# Substitutions in a nanobody against bacterial RNA pyrophosphohydrolase

The target is a bacterial RNA pyrophosphohydrolase: MEKPYRKNVGMVVFNARGEVLVGERTNFRGSWQFPQGGIDDGEEADSAAARELYEEVGVSNAKIVYEYPDWIRYDFPDTLPLNKHLRKFKGQTQKWFLLFWNGSAEDCQLDIHEREFEQVRFIPLRDCLSTVVSFKRDVYGRLVEAFEPIIRSYLDSERR

The starting nanobody, numbered sequentially along its chain, is: EVQLLESGGGEVQPGGSLRLSCAASGFTISSSAMSWYRQAPGKQREWVSTIDFVGRINYAESVKGRFTISRDNAKNTLYLQMSSLRAEDTAVYYCAKGKYPLSGYRLSTVDYWGQGTLVTVKP

In silico complex, binder last:
Amino acid sequence: MEKPYRKNVGMVVFNARGEVLVGERTNFRGSWQFPQGGIDDGEEADSAAARELYEEVGVSNAKIVYEYPDWIRYDFPDTLPLNKHLRKFKGQTQKWFLLFWNGSAEDCQLDIHEREFEQVRFIPLRDCLSTVVSFKRDVYGRLVEAFEPIIRSYLDSERR
Amino acid sequence: EVQLLESGGGEVQPGGSLRLSCAASGFTISSSAMSWYRQAPGKQREWVSTIDFVGRINYAESVKGRFTISRDNAKNTLYLQMSSLRAEDTAVYYCAKGKYPLSGYRLSTVDYWGQGTLVTVKP
Repeated sequence: MEKPYRKNVGMVVFNARGEVLVGERTNFRGSWQFPQGGIDDGEEADSAAARELYEEVGVSNAKIVYEYPDWIRYDFPDTLPLNKHLRKFKGQTQKWFLLFWNGSAEDCQLDIHEREFEQVRFIPLRDCLSTVVSFKRDVYGRLVEAFEPIIRSYLDSERR
Repeated sequence: EVQLLESGGGEVQPGGSLRLSCAASGFTISSSAMSWYRQAPGKQREWVSTIDFVGRINYAESVKGRFTISRDNAKNTLYLQMSSLRAEDTAVYYCAKGKYPLSGYRLSTVDYWGQGTLVTVKP
């Protein structure tokens, strides 16, 4: 039987300036990504998103404003070193959420749980394409195209 | 307390029209994604239409061109204008408030449901 995909959630967190939160992975210098994590058995995807965001960056008061309609899959490249739990999977199938949070990178707490990120930053959304590892670039391109106009509409509506 | 109260259901001949209303209280409908769902006897509840926080409207393919979703923010009321009704439109119609202001709707993202209003299209 072909290996299954690991169920996963991803979180694009934007601020009032329309910038998005990215983190540099502790074990992969120069590799920046959106917060993401596995969905536990029996856990709803939006509950997993809130839990993972808190665990990875210490943010508990972000508001989900949009759910990307499709699950997005990617395969692990053959050259990617995998830990014991990930080796049984072909790759990940991800549900993506867009969240508003008007805090700062300095307000994040990166050591609440096992540390995933060495540092975090808010960057322009399109800049994530130049910083993400190549095998995730197509996923991130779809997210940028879908989320950019939604972020703009949300922030325009909030200004009233 | 959030409440959703549907009305306007009833019996109609094929090709006829009905207008459903959903009076909302406990929140402002213009701040939410609001949807209509329907459930025919023996079937699962299915999505019909959504109007979201910024006013984007989407329809299920089966009702496109025949149904119109709208809202009256002053009355805090959601509407579904149904026309060219067919026997397969017979169902209990539910008003729904979504968890997220801008999402397209999935059943799992519904926050609150109304009690429903029955629409019967005579064979």

All structures and binding outcomes here are predicted by computation, and none is measured.

## Trial 1: K99→E

K99, in the binder's CDR3 loop, forms a salt bridge with the target's D46. The K99→E variant shows a loss of predicted affinity, so the starting design remains the current lead. The variant cannot be placed reliably on the target. Reversing the charge probably turns an attraction to D46 into a repulsion.

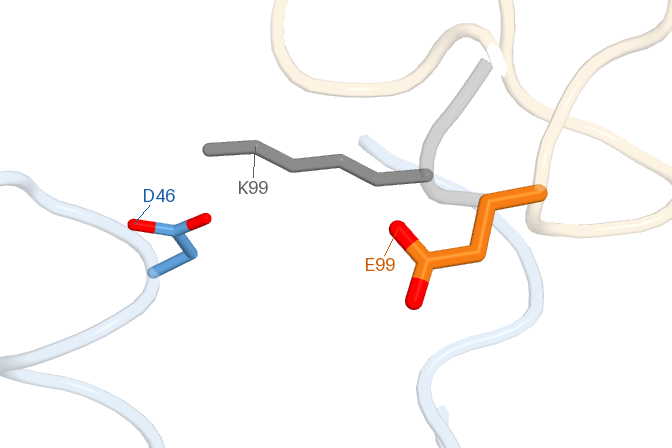
K99→E beside target D46, with the old side chain in gray, the new one in orange and the target in blue. The close-ups each come from a single predicted structure, whose polar contacts are dashed; a bond that most other predictions lack is treated as absent in the text.

## Trial 2: F53→L

F53, in the binder's CDR2 loop, rests against Y154 and S157 on a target helix. Think of F53→L as an upgrade to predicted binding, and the variant becomes the current lead. Leucine keeps only the contact with Y154. A smaller hydrophobic group may fit more comfortably, though the contacts alone do not explain the gain.

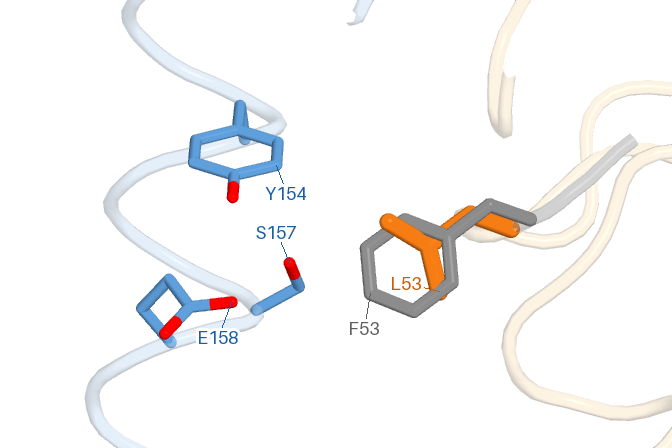
F53→L with target Y154, S157 and E158.

## Trial 3: R106→W

R106 in CDR3 lies against the target's loop residue P69 and hydrogen bonds to its backbone. With R106→W in place, the binder is predicted to fall far short of the current lead. No dependable bound structure emerges. A rigid indole may be too bulky here, and unable to reach the backbone as flexible arginine does.

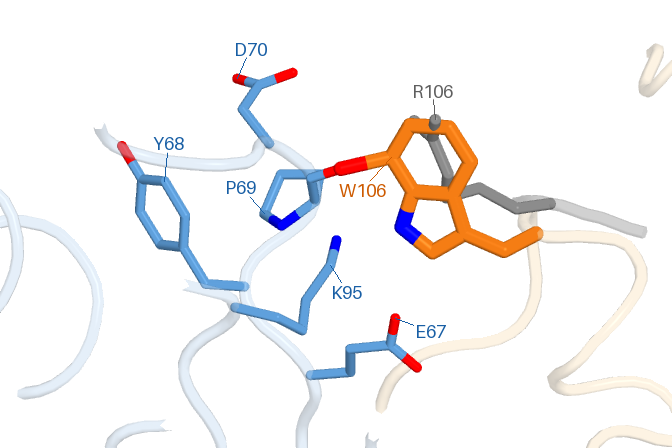
R106→W with target E67, Y68, P69, D70 and K95.

## Trial 4: S103→I

S103 in CDR3 hydrogen bonds to the backbone of E67, on a target strand. Introduce S103→I and the result is a steep decline in predicted binding. The variant's placement is uncertain, but isoleucine has no hydroxyl to offer, and its branched side chain probably crowds the strand.

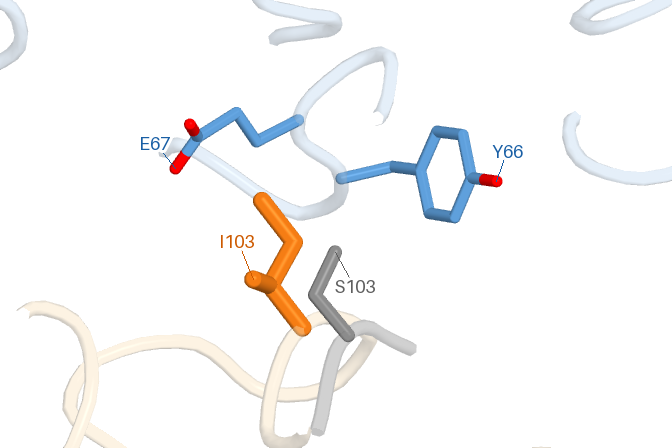
S103→I with target Y66 and E67.

## Trial 5: S103→G

Consider next S103→G, which removes the same serine side chain from beside the target's E67 backbone. It tends to leave predicted binding alone and is not carried forward. Glycine loses the hydrogen bond and only grazes the target's Y66. That bond therefore seems dispensable, which points to bulk as the trouble with isoleucine.

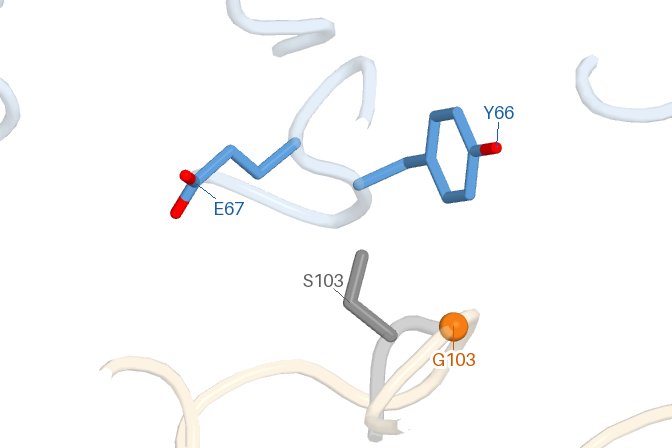
S103→G with target Y66 and E67.

## Trial 6: Y100→F

Y100 in CDR3 hydrogen bonds to the target's D46 and nestles among its I64, V65, E67 and F97. The predicted affinity of the Y100→F variant comes out behind that of the current lead. Its contacts cannot be assigned with confidence. Since phenylalanine lacks only the hydroxyl, losing the bond to D46 is the likely cost.

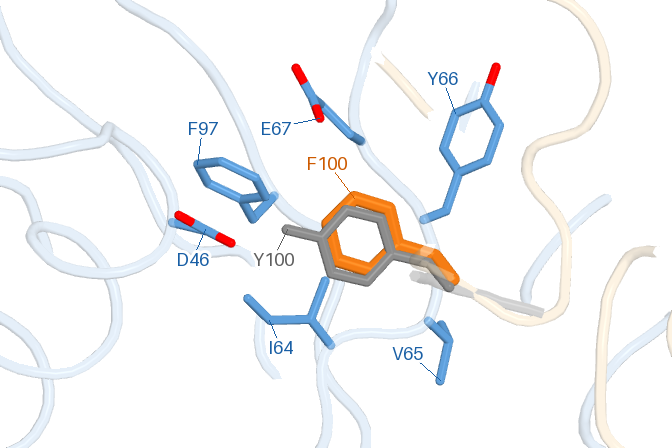
Y100→F with target D46, I64, V65, Y66, E67 and F97.

## Trial 7: L53→W

The binder's L53, adopted in trial 2, touches the target's Y154. The L53→W variant loses predicted affinity, and leucine stays. The prediction does not settle on a bound arrangement. Leucine has now fared better than both phenylalanine and tryptophan, suggesting that large rings sit awkwardly beside this part of the helix.

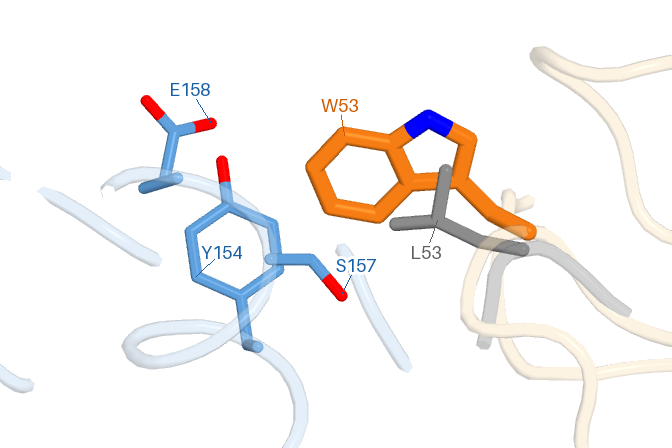
L53→W with target Y154, S157 and E158.

## Trial 8: P101→G

P101 in CDR3 sits against V65 on the target strand. P101→G amounts to a downgrade in predicted binding, with no trustworthy complex to inspect. Proline restricts the backbone and glycine frees it, so the substitution probably loosens the loop as well as removing a small hydrophobic contact.

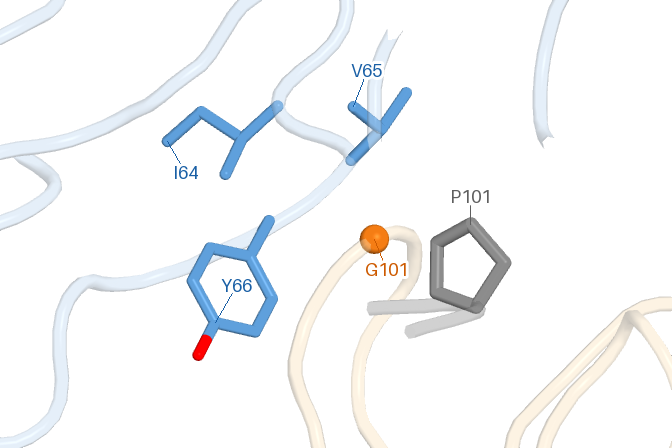
P101→G, with the variant laid onto the earlier design's pose, beside target I64, V65 and Y66.

## Trial 9: R106→F

R106→F puts a phenyl ring in place of the binder arginine that touches the target's P69 and bonds to its backbone. With this substitution, the binder is expected to underperform the current lead by a wide margin. How it would dock is unclear. The ring is smaller than tryptophan's but may still be too bulky, and it cannot supply the hydrogen bond.

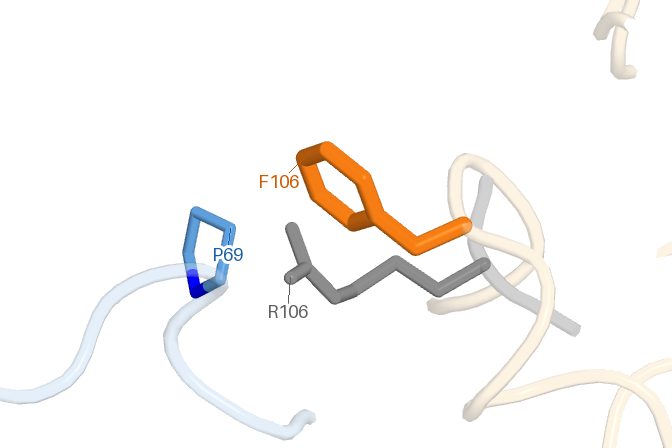
R106→F with target P69.

## Trial 10: L102→Y

L102 in CDR3 makes a backbone-to-backbone hydrogen bond with the target's V65 and leans on the target's Y154. Introduce L102→Y and predicted binding drops sharply. Without a reliable structure, two explanations are open at this point: the ring may be too large, or its hydroxyl may be unwelcome among hydrophobic neighbors.

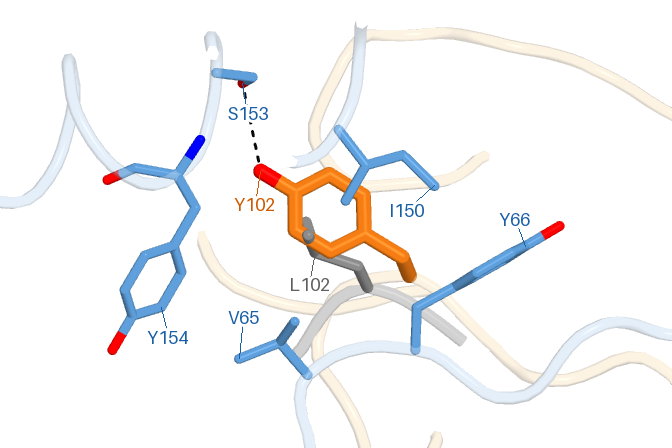
L102→Y with target V65, Y66, I150, S153 and Y154.

## Trial 11: Y100→W

Consider Y100→W, which replaces the binder tyrosine that bonds to the target's D46 and contacts I64, V65, E67 and F97. It tends to worsen predicted binding greatly, and the binding geometry is unresolved. Like phenylalanine, tryptophan lacks the hydroxyl, and its wider ring may add a poor fit to that loss.

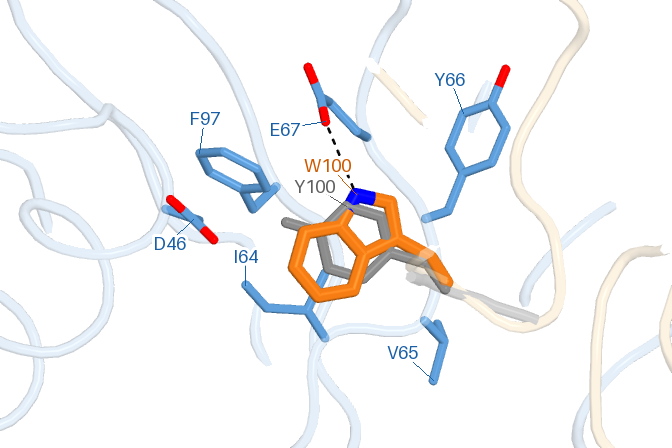
Y100→W with target D46, I64, V65, Y66, E67 and F97.

## Trial 12: R106→Y

R106→Y brings a ring with a hydroxyl to the spot where the binder's arginine meets the target's P69. Set against the current lead, its predicted affinity comes out behind, though less so than with tryptophan or phenylalanine. No convincing pose is found. The hydroxyl may soften the penalty, but all three aromatic residues appear ill suited here.

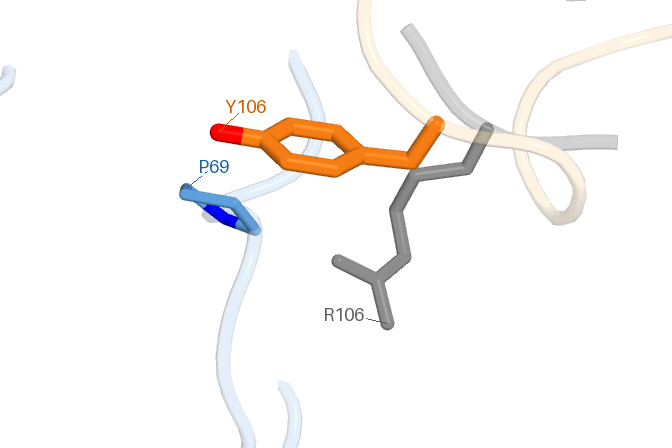
R106→Y with target P69.

## Trial 13: V54→L

V54 in CDR2 contacts S153 on the target helix. For the V54→L variant, the prediction is a loss of affinity, so valine stays. Leucine's contacts remain uncertain. It reaches farther than valine and may push CDR2 away from the helix.

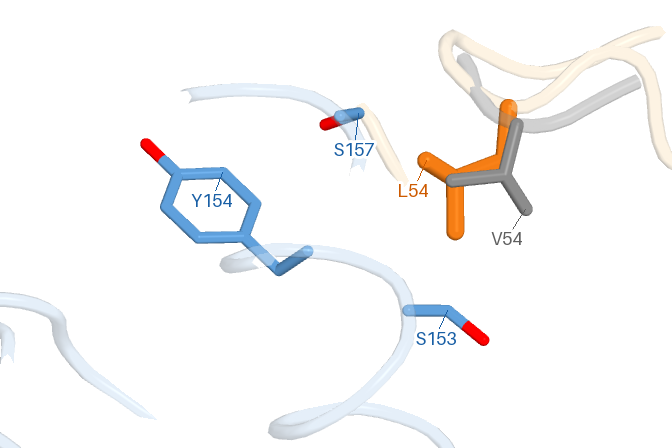
V54→L with target S153, Y154 and S157.

## Trial 14: L102→F

L102→F replaces the binder leucine that pairs with the target's V65 backbone and touches its Y154. Think of this as a predicted upgrade, which joins F53→L in the current lead.

F102 keeps the backbone bond and spreads across the target's V65, Y66, I150, S153 and Y154, while the binder's L53 loses its contact with Y154. The ring appears to fill the space between strand and helix better than leucine does. Since a ring fits, tyrosine's difficulty in trial 10 probably comes from its hydroxyl, which may clash or be buried without a partner.

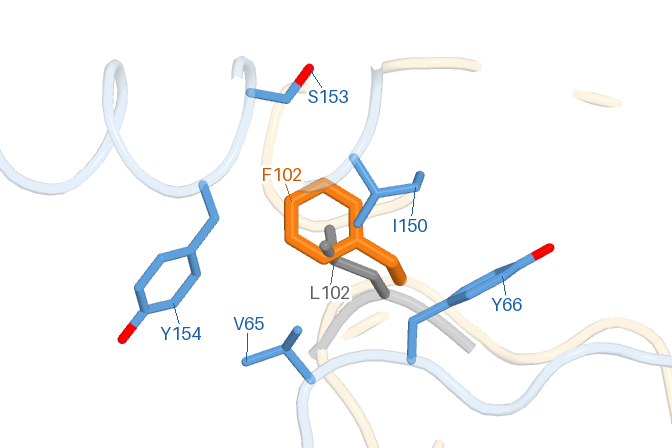
L102→F with target V65, Y66, I150, S153 and Y154.

## Trial 15: S103→G

S103→G again removes the binder serine that bonds to the target's E67 backbone, this time next to F102. With glycine in place, the binder is predicted to outperform the current lead, and takes over that role.

G103 itself only brushes the target's Y66. However, the binder's R106 gains a salt bridge with the target's D70 and no longer sits close to the positive charge of the target's K95. Glycine may let the loop settle around the new phenylalanine. The same substitution is neutral in trial 5, so its value seems to depend on its neighbor.

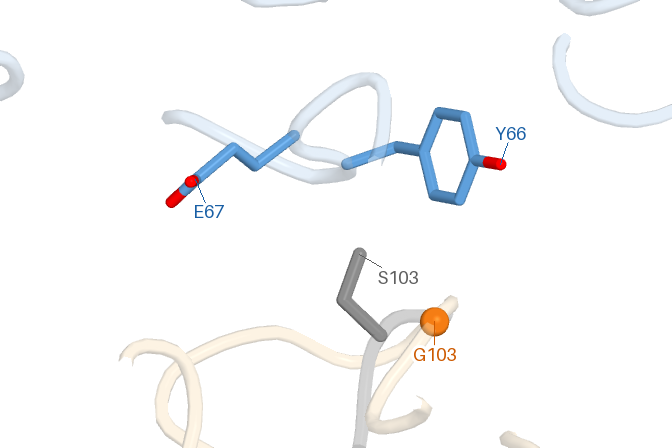
S103→G with target Y66 and E67.

## Trial 16: R56→N

R56 in CDR2 makes only glancing contact with the target's I150. Introduce R56→N and predicted binding declines, so arginine stays. N56 just reaches the target's S153, and the binder's T109 gains a contact with the target's E67. These small shifts do not account for the loss.

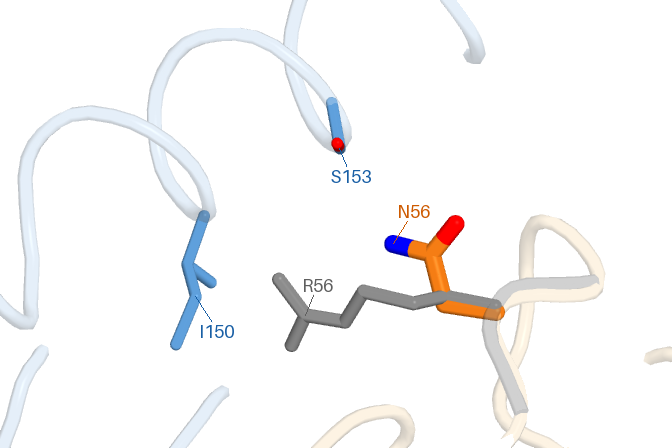
R56→N with target I150 and S153.

## Trial 17: R106→S

Consider R106→S, which replaces the binder arginine now resting on the target's P69 and forming a salt bridge with its D70. It improves predicted binding greatly and is carried into the current lead.

S106 hydrogen bonds to the target's E67 through both backbone and side chain. The binder's G103 gains a backbone-to-backbone bond with E67, and its Y105 now lies against and hydrogen bonds to the target's Y66, although Y100 loses its contact with E67. A small polar residue probably lets CDR3 lie closer along the strand, which would outweigh the lost salt bridge and also fit the poor showing of the aromatic residues.

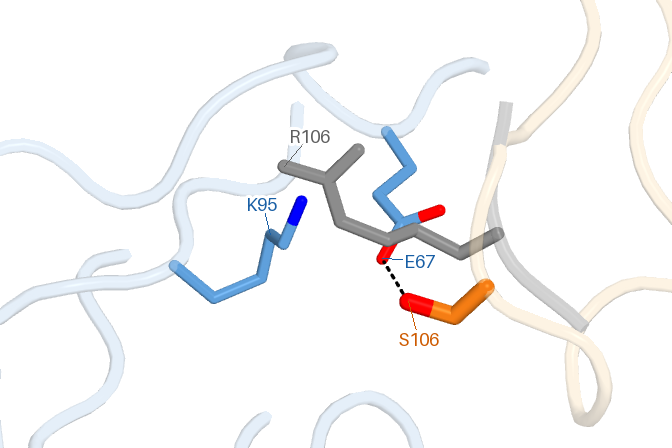
R106→S, with the old binder laid onto the new pose, beside target E67 and K95.

## Trial 18: Y105→M

Y105 in CDR3 stretches along the target's Y66, E67, Y68 and P69, hydrogen bonding to Y66 and, through its own backbone, to E67. The predicted affinity of the Y105→M variant comes out far behind that of the current lead.

Methionine retains only the backbone bond to E67 and the contact with P69. The binder's S108 also loses its contact with the target's E44 and its hydrogen bond to D46. Tyrosine's flat ring and hydroxyl probably both grip the target and steady the rest of the loop.

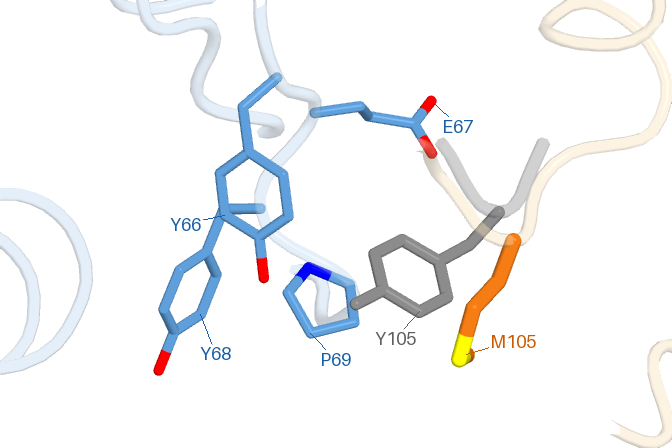
Y105→M with target Y66, E67, Y68 and P69.

## The final design

The best design is the one from trial 17, carrying F53→L + L102→F + S103→G + R106→S. It is predicted to bind far better than the starting nanobody, and its interface is modelled with confidence.

Its sequence is: EVQLLESGGGEVQPGGSLRLSCAASGFTISSSAMSWYRQAPGKQREWVSTIDLVGRINYAESVKGRFTISRDNAKNTLYLQMSSLRAEDTAVYYCAKGKYPFGGYSLSTVDYWGQGTLVTVKP

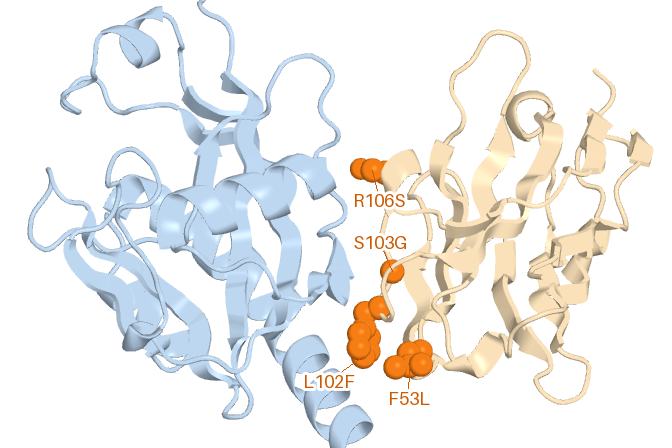
The whole final complex, with the target in pale blue, the binder in pale orange and the side chains that differ from the start as orange spheres.

## What this target wants from a binder

The predictions favor a CDR3 that lies close along the target strand, with binder positions 102 and 103 pairing backbone to backbone with the target's V65 and E67. Three aromatic binder residues carry much of the interface. Y100 offers a hydroxyl to the target's D46, F102 places a nonpolar ring between strand and helix, and Y105 covers the target from Y66 to P69.

Between these rings, the predictions favor compact residues: proline at 101, glycine at 103 once F102 is present, and serine at 106 to bond with the target's E67. Around them, the binder's S108 meets the target's E44 and D46, T109 touches E67, and V54 rests on S153. Leucine is preferred at binder position 53, and K99 and R56 fare better than the replacements tried, although none of these three is a main contact in the final complex.

The predictions disfavor aromatic residues at binder position 106, branched bulk at 103, larger side chains at 53 and 54, a negative charge at 99, glycine at 101 and methionine at 105. They also distinguish between similar rings, preferring tyrosine to phenylalanine or tryptophan at 100, and phenylalanine to tyrosine at 102.